The target was a lipocalin family protein from Parapedobacter lycopersici, possibly a single domain of it: MKRFLFMMALTTLTVLSCSKDDEGPNGQQDPLIGAWQLRAIYNGEEVIEVTNEPCFQDTRFDVNENNLTLFISVPSGQPDASCQTESQSAAWENDGGTYYVITDGEREPLGISLNDDNQTLQLSITFDGEPFALIFRK

The starting binder was a nanobody of 118 residues: QVQLVESGGGLVQPGGSLRLSCVASGFTFGNYGANWFRQAPGKEREFVAGVRWIGGKTYYADSVKGRFTVSRDDAKNTVYLQMNSLKPEDTGVYYCKREGWSTDKDLWGQGTQVTVSS

Predicted starting complex, target first:
Amino acid sequence: MKRFLFMMALTTLTVLSCSKDDEGPNGQQDPLIGAWQLRAIYNGEEVIEVTNEPCFQDTRFDVNENNLTLFISVPSGQPDASCQTESQSAAWENDGGTYYVITDGEREPLGISLNDDNQTLQLSITFDGEPFALIFRK
Amino acid sequence: QVQLVESGGGLVQPGGSLRLSCVASGFTFGNYGANWFRQAPGKEREFVAGVRWIGGKTYYADSVKGRFTVSRDDAKNTVYLQMNSLKPEDTGVYYCKREGWSTDKDLWGQGTQVTVSS
Repeated sequence: MKRFLFMMALTTLTVLSCSKDDEGPNGQQDPLIGAWQLRAIYNGEEVIEVTNEPCFQDTRFDVNENNLTLFISVPSGQPDASCQTESQSAAWENDGGTYYVITDGEREPLGISLNDDNQTLQLSITFDGEPFALIFRK
Repeated sequence: QVQLVESGGGLVQPGGSLRLSCVASGFTFGNYGANWFRQAPGKEREFVAGVRWIGGKTYYADSVKGRFTVSRDDAKNTVYLQMNSLKPEDTGVYYCKREGWSTDKDLWGQGTQVTVSS
């Protein structure tokens, strides 16, 4: 029941007013800009809340006008409760409501959904060969 | 067209070595990570080793740590799997999979057979 409600909320992103024009700076305030904190992970079957889970709670998605950075923090699997951390940055753009990263002059679409009045972000990625959706909030 | 092609498999005796190649075409592999998987007959595909698209570190299944090494040559658009001290348990079809910002859910190579047998 709780899992079903999360999935429905995450899949019903509506953006009624998107800019189709991408000339000049990233608009006044693109809703993607912000510091996004990980709240849950969707693995294709269930939503796993991780807000207060060691390591996972340090996973974040930081977006400014010029760059975005995904910081992944997960348990190392060692008995010492240590975390393994990785990060990756890219330039980005919004083109008609579709978000892209730009690496080495090539443009690649991001799997992004914004909902809950642009306060919840779902980012679809593959990590360690497995697909995930990362669910962030501002 | 976008694809990955594995090569370098073959028959080798226990204790031997092989180097697998995964060559990308239609995209710049250096902007991505890559994962090697293997599948023995009648078994599920299992992770072997990879290089992460986030941060660029290599990582390994426990069963291959110290024996296998992932490397890349961006000039050749290729990722390698060096396999040393091969065991019969390493027998299977080895697949390369791309990993990156976009969820390209099924960009796999066709696989290359590795057989470790006396």

Residues are numbered sequentially along each chain, with no antibody numbering scheme. All the structures and binding effects that follow were predicted by computation, and none was measured.

The site lay mostly on the target's strands. It combined nonpolar residues, including Leu68, Leu70, Ile72, Val101, Ile125 and Phe127, with the acidic Glu86, Glu106, Glu108 and Asp128. The nanobody's CDR1 sat by target Glu106 and Glu108, CDR2 ran along Glu86 to Gln88, and CDR3 reached from Leu68 to Gly129. Each mutant was built on the best design so far, which we will call the template.

## Mutant 1: G55S, S102G, T103N

We began with G55S in CDR2 and S102G and T103N in CDR3, for a large predicted loss. In the template, binder Gly55 made a backbone-to-backbone hydrogen bond with target Ser87. Binder Ser102 hydrogen-bonded to target Glu108 and the Pro109 backbone, and binder Thr103 rested on target Ser124 and Ile125. The mutant could not be placed reliably, so we had no new contacts to inspect and could not single out a mutation.

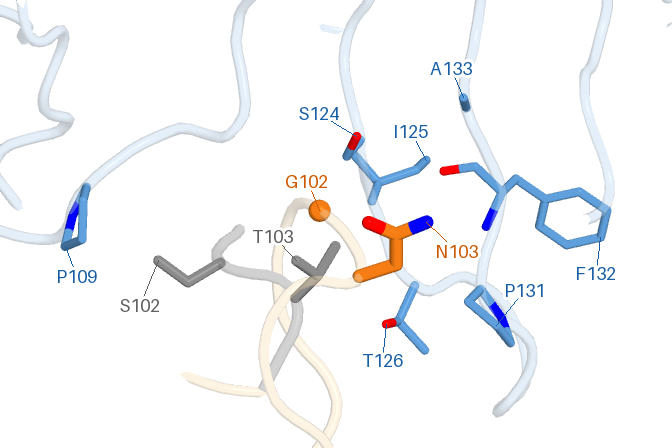
S102G and T103N near target Pro109, Ser124 and Ile125, with old side chains in gray, new ones in orange and target residues in blue. Only one of the repeated predictions is pictured each time, with dashes for its possible hydrogen bonds; the text goes by what most predictions agree on, which may be fewer bonds.

## Mutant 2: R52F, Y59W, S102N

R52F and Y59W in CDR2, together with S102N, were computed to be highly unfavorable. Binder Arg52 had formed salt bridges with target Glu86 and Asp128 while leaning on Phe127, and binder Tyr59 lay against that same Asp128. Phenylalanine has no charge to offer these acids, which may have mattered, though the other mutations could also have contributed. No dependable binding mode emerged.

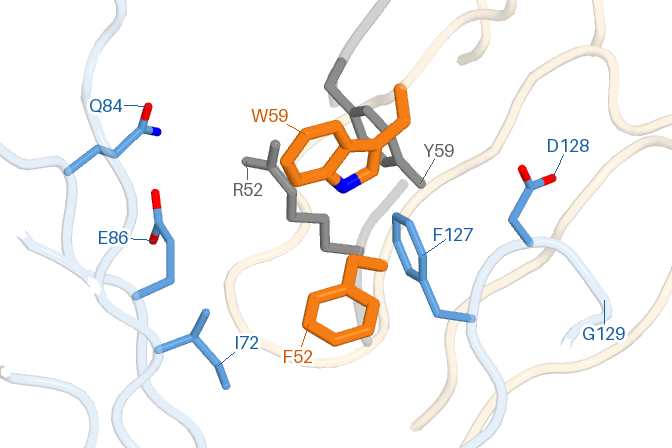
R52F and Y59W with target Glu86, Phe127 and Asp128.

## Mutant 3: G100E

On its own, G100E in CDR3 was expected to hurt badly. Binder Gly100 had only brushed target Thr126, so its contacts did not explain why the complex became uncertain. The loop may have needed glycine's small size or backbone freedom, and an added negative charge may have been unwelcome on an acidic surface.

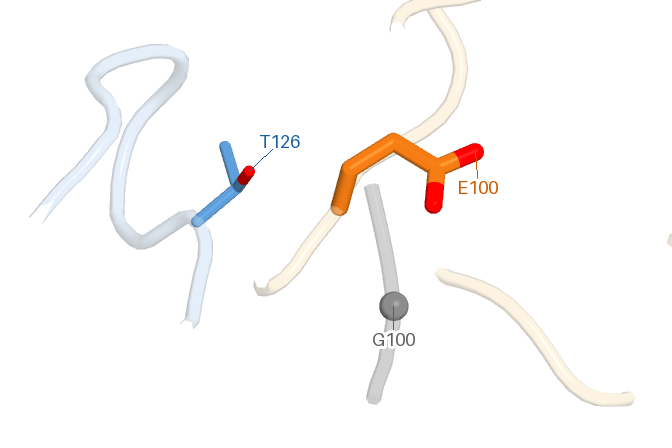
G100E beside target Thr126.

## Mutant 4: K97Q

For K97Q, at the base of CDR3, the predicted effect was strongly negative. Binder Lys97 had merely grazed target Thr126 and Gly129, yet the mutant had no well-defined placement. Again the contacts gave little explanation. Perhaps the lysine supported the loop's shape or helped offset the target's charge.

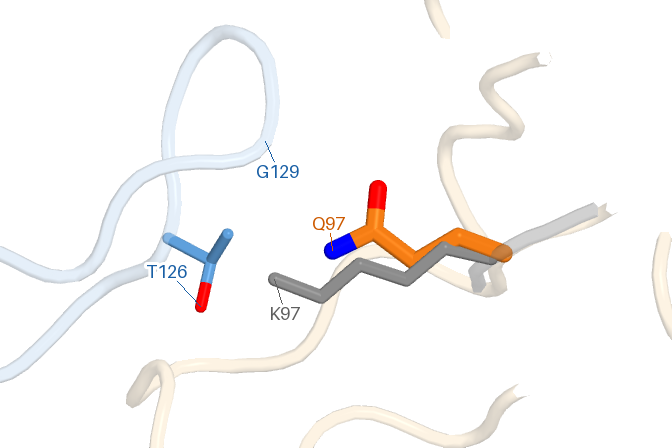
K97Q with target Thr126 and Gly129.

## Mutant 5: N31D, K97R, S102T

Combining N31D in CDR1 with K97R and S102T was predicted to be very damaging. Binder Asn31 had lain against the target's Thr103, and aspartate brought a negative charge to a loop already facing target glutamates. Arginine kept the charge at binder position 97 in a different shape, while threonine added a branch at 102. With no trustworthy model of the complex, these effects could not be separated.

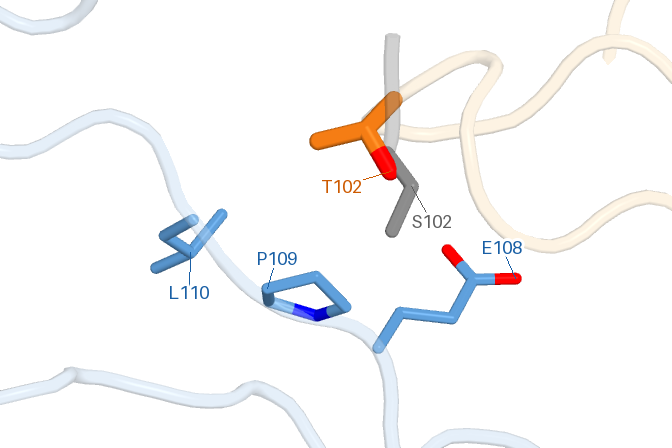
S102T with target Glu108, Pro109 and Leu110.

## Mutant 6: R52N, K57E, E99L

R52N and K57E in CDR2, with E99L in CDR3, gave a steep predicted loss. Like Arg52, binder Lys57 had formed a salt bridge with target Glu86, so this mutant removed both partners and put an acid in place of one. Leucine also lacked the carboxylate of binder Glu99, which had hydrogen-bonded to the backbone of target Asp128 and Gly129. Repulsion was a plausible contributor, but the binder's position was too uncertain to tell.

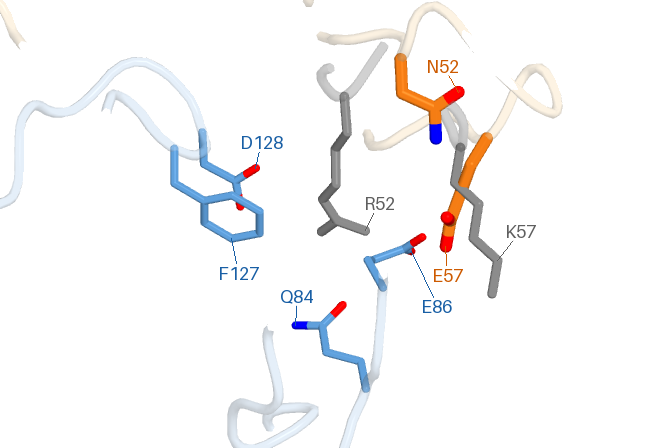
R52N and K57E facing target Glu86, Phe127 and Asp128.

## Mutant 7: N31Y, R52Y, E99R

The trio N31Y, R52Y and E99R was computed to be very unfavorable. Tyrosine enlarged binder position 31 and removed the charge at 52. Arginine at 99 could not accept hydrogen bonds from the target backbone as glutamate had. Any of these might explain why no convincing complex was found.

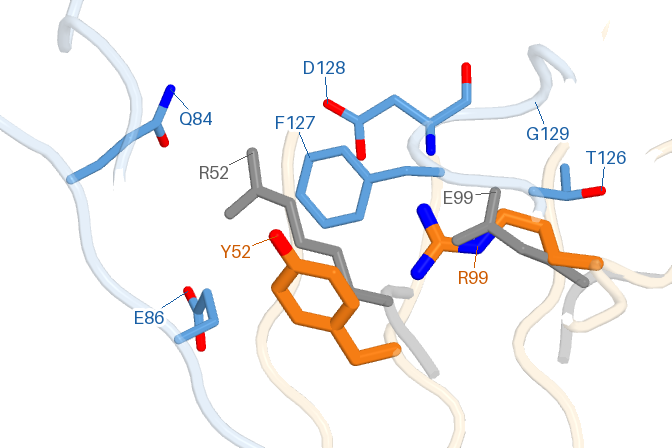
R52Y and E99R with target Glu86, Phe127, Asp128 and Gly129.

## Mutant 8: K57S

The single CDR2 mutation K57S was predicted to be advantageous. Binder Lys57 had lain against target Glu86 and formed a salt bridge with it; Ser57 made a hydrogen bond to it instead. The backbone of binder Gly55 also gained a hydrogen bond to target Gln88.

Why would giving up a salt bridge help? Binder Arg52 already paired with Glu86, so the lysine's charge may have added little. A short serine has less flexibility to lose on binding, and it may have let the loop settle against the strand. This mutant became the template.

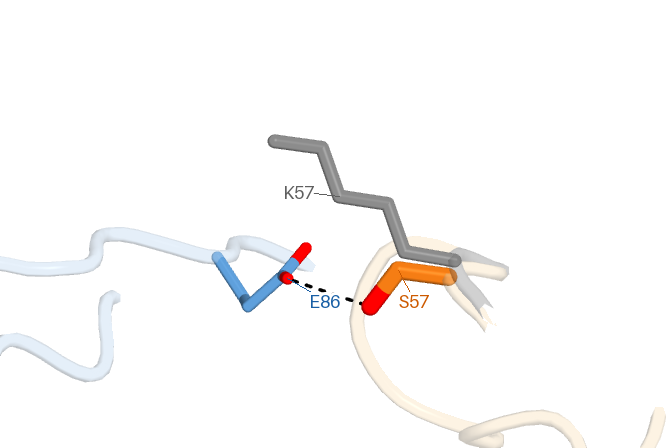
K57S beside target Glu86.

## Mutant 9: S102N

S102N, now made alone in CDR3, brought a predicted loss. Binder Ser102 had touched target Glu108 and Pro109, with hydrogen bonds from its own backbone to Glu108 and to the backbone of Pro109. Asn102 still touched Pro109 but lost the rest. In this version of the loop, the larger side chain apparently disturbed the local fit. The template kept its serine.

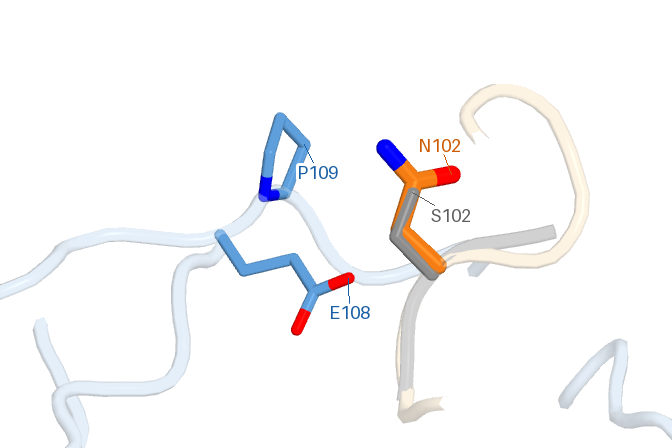
S102N with target Glu108 and Pro109.

## Mutant 10: Y32D, S57T, Y59L

Y32D in CDR1, with S57T and Y59L in CDR2, was expected to hurt considerably. Binder Tyr32 and Tyr59 had lain against target Glu108 and Asp128, respectively. Both rings disappeared, and Asp32 would have set one acid beside another. Threonine retained a hydroxyl at binder position 57, but without a credible complex we could not see whether it still reached target Glu86.

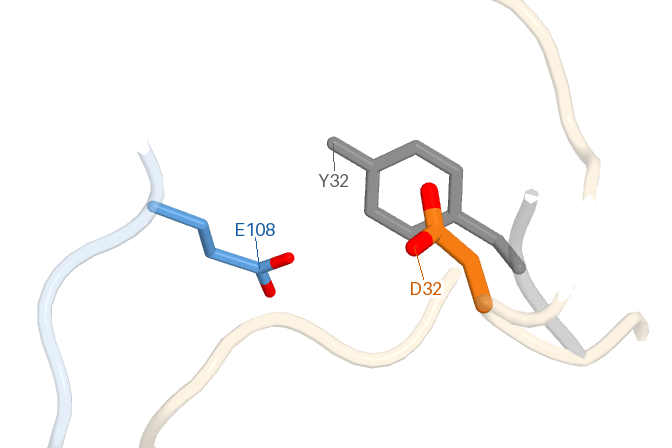
Y32D beside target Glu108.

## Mutant 11: I54L, G100L, S102K

With I54L in CDR2 and G100L and S102K in CDR3, the predicted effect was sharply negative. Binder Ile54 had nestled among target Ile72, Glu86, Ser87, Gln88 and Phe127. Leucine kept its nonpolar character but moved the branch, while the other mutations added bulk on both sides of binder Trp101. The placement became unreliable, and leucine at 54 could not be judged separately.

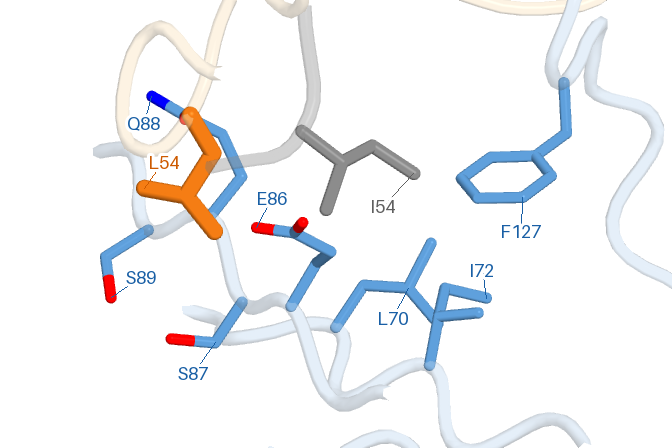
I54L among target Ile72, Glu86, Ser87, Gln88 and Phe127.

## Mutant 12: W101T

W101T in CDR3 was predicted to be severely damaging. Binder Trp101 had spread across target Leu68, Leu70, Gln88, Ser89, Ala90, Val101 and Leu110, and its backbone hydrogen-bonded to Glu108. Threonine is far too small to cover that largely nonpolar patch. No clear binding mode remained, suggesting that the indole ring had been an anchor.

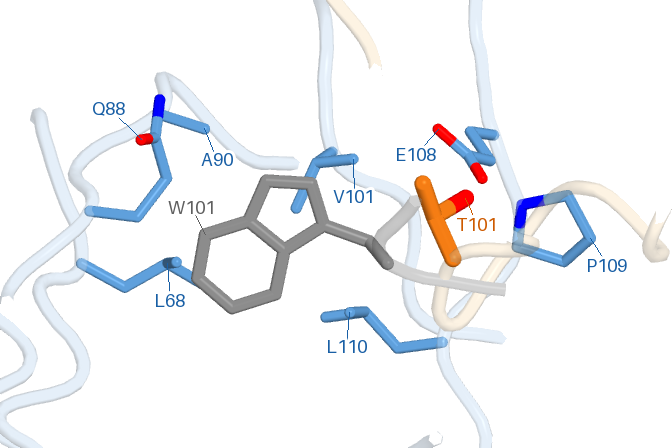
W101T with target Leu68, Gln88, Ala90, Val101 and Leu110.

## Mutant 13: R52K, W101I, K105M

R52K in CDR2, plus W101I and K105M in CDR3, produced a major predicted loss. Lysine preserved the charge of binder Arg52 but not its broad guanidinium group. Isoleucine was nonpolar but lacked tryptophan's flat surface, and binder Lys105 had made no persistent target contact. The complex was poorly defined, as after W101T, although here the blame could not be assigned.

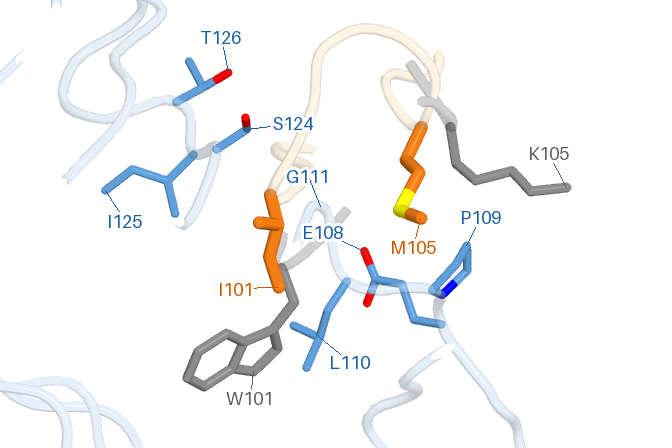
W101I and K105M near target Glu108, Pro109, Leu110 and Ile125.

## Mutant 14: R52Q, Y59R, S102L

The combination of R52Q, Y59R and S102L was computed to be strongly unfavorable. In CDR2, it moved a positive charge from binder position 52 to 59, whose tyrosine had touched target Asp128. In CDR3, it put a bulky nonpolar residue by target Glu108. The new arginine was not enough to give a reliable complex in this company.

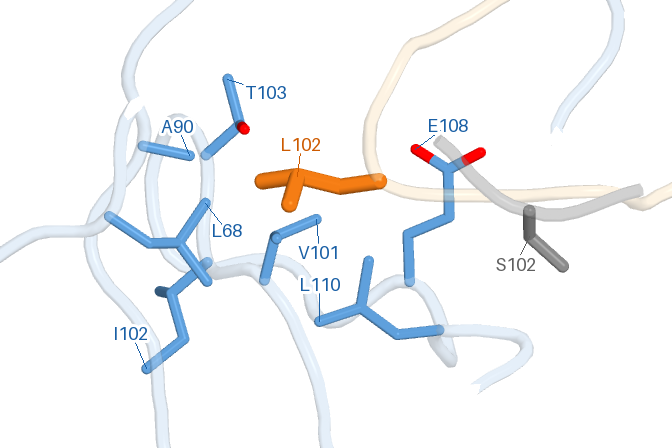
S102L with target Val101, Glu108 and Leu110.

## Mutant 15: S102N, T103P, K105R

S102N, T103P and K105R, all in CDR3, yielded a predicted gain. This time binder Asn102 kept the hydrogen bonds and packing that serine had made with target Glu108 and Pro109. Binder Pro103 touched target Ser124 as well as Ile125, whereas the template's threonine had reached only Ile125. Binder Arg105 lay against target Glu108, where lysine had made no lasting contact, and binder Asp106 gained a hydrogen bond to target Thr126.

Recall that S102N alone had been computed to be unfavorable. Its neighbors seem to have changed the setting, perhaps because proline stiffened the loop or arginine steadied it against the target. Neither was tested alone, so the credit went to the set, and this mutant became the template.

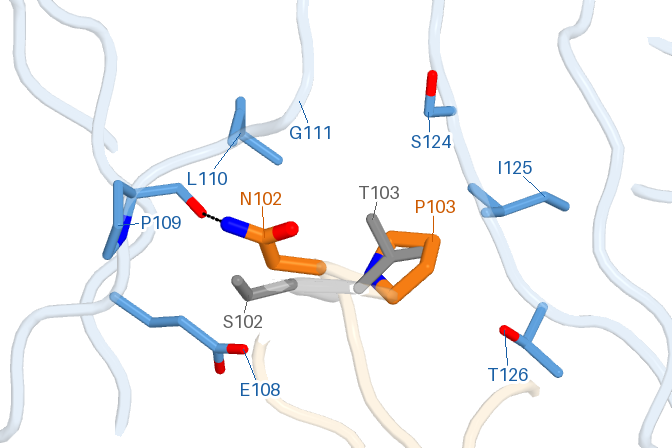
S102N and T103P with target Glu108, Pro109, Ser124 and Ile125.

## Mutant 16: I54S

I54S in CDR2 was expected to hurt substantially. Binder Ser54 only skimmed target Glu86, Ser87 and Gln88, and lost isoleucine's contacts with Ile72 and Phe127. The effect spread: binder Arg52 came off target Phe127, and binder Trp53 lost its contact with Ile125 and its hydrogen bond to the Thr126 backbone.

Binder Thr28 and Trp101 gained backbone hydrogen bonds to target Glu106 and Glu108, respectively, and binder Arg105 reached target Pro109, but these did not compensate. The isoleucine had probably seated its whole stretch of CDR2, and the template kept it.

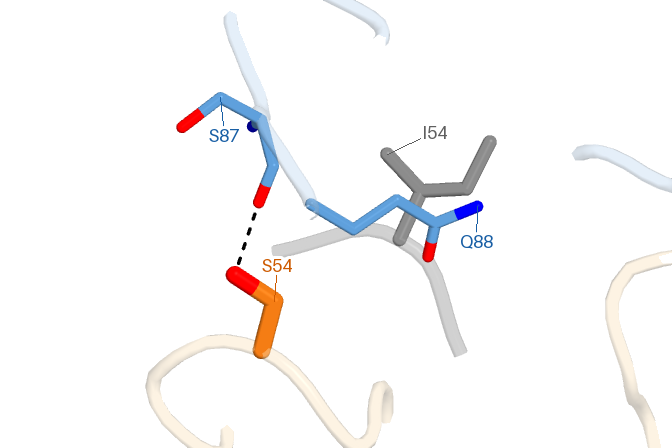
I54S beside target Ser87 and Gln88.

## What this target asked of a binder

The best design was mutant 15, carrying K57S, S102N, T103P and K105R. Its interface was modelled with confidence, and it showed a large predicted gain over the start: QVQLVESGGGLVQPGGSLRLSCVASGFTFGNYGANWFRQAPGKEREFVAGVRWIGGSTYYADSVKGRFTVSRDDAKNTVYLQMNSLKPEDTGVYYCKREGWNPDRDLWGQGTQVTVSS

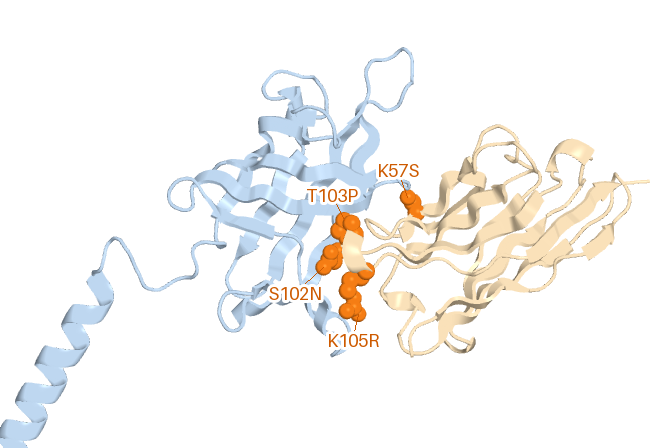
The whole final complex, with the target in pale blue, the binder in pale orange and side chains that differ from the start as orange spheres.

The predictions favored nonpolar anchors in both main loops: a broad aromatic ring at binder position 101, over target Leu68, Leu70, Val101 and Leu110, and isoleucine at 54, against target Ile72 and Phe127. Around the target's acids, they favored a short hydroxyl side chain at 57 for Glu86 and keeping Arg52 for Glu86 and Asp128, although Arg52 was only ever replaced alongside other residues. In CDR3, they favored Asn102, Pro103 and Arg105 as a group, along target Glu108, Pro109, Ser124 and Ile125.

They argued against small polar residues at either anchor, and against asparagine at 102 without its partners. They also favored leaving binder Lys97 and Gly100 alone, however slight their contacts. Every mutant that added an acid to the binder was computed to be unfavorable, though only G100E tested that in isolation.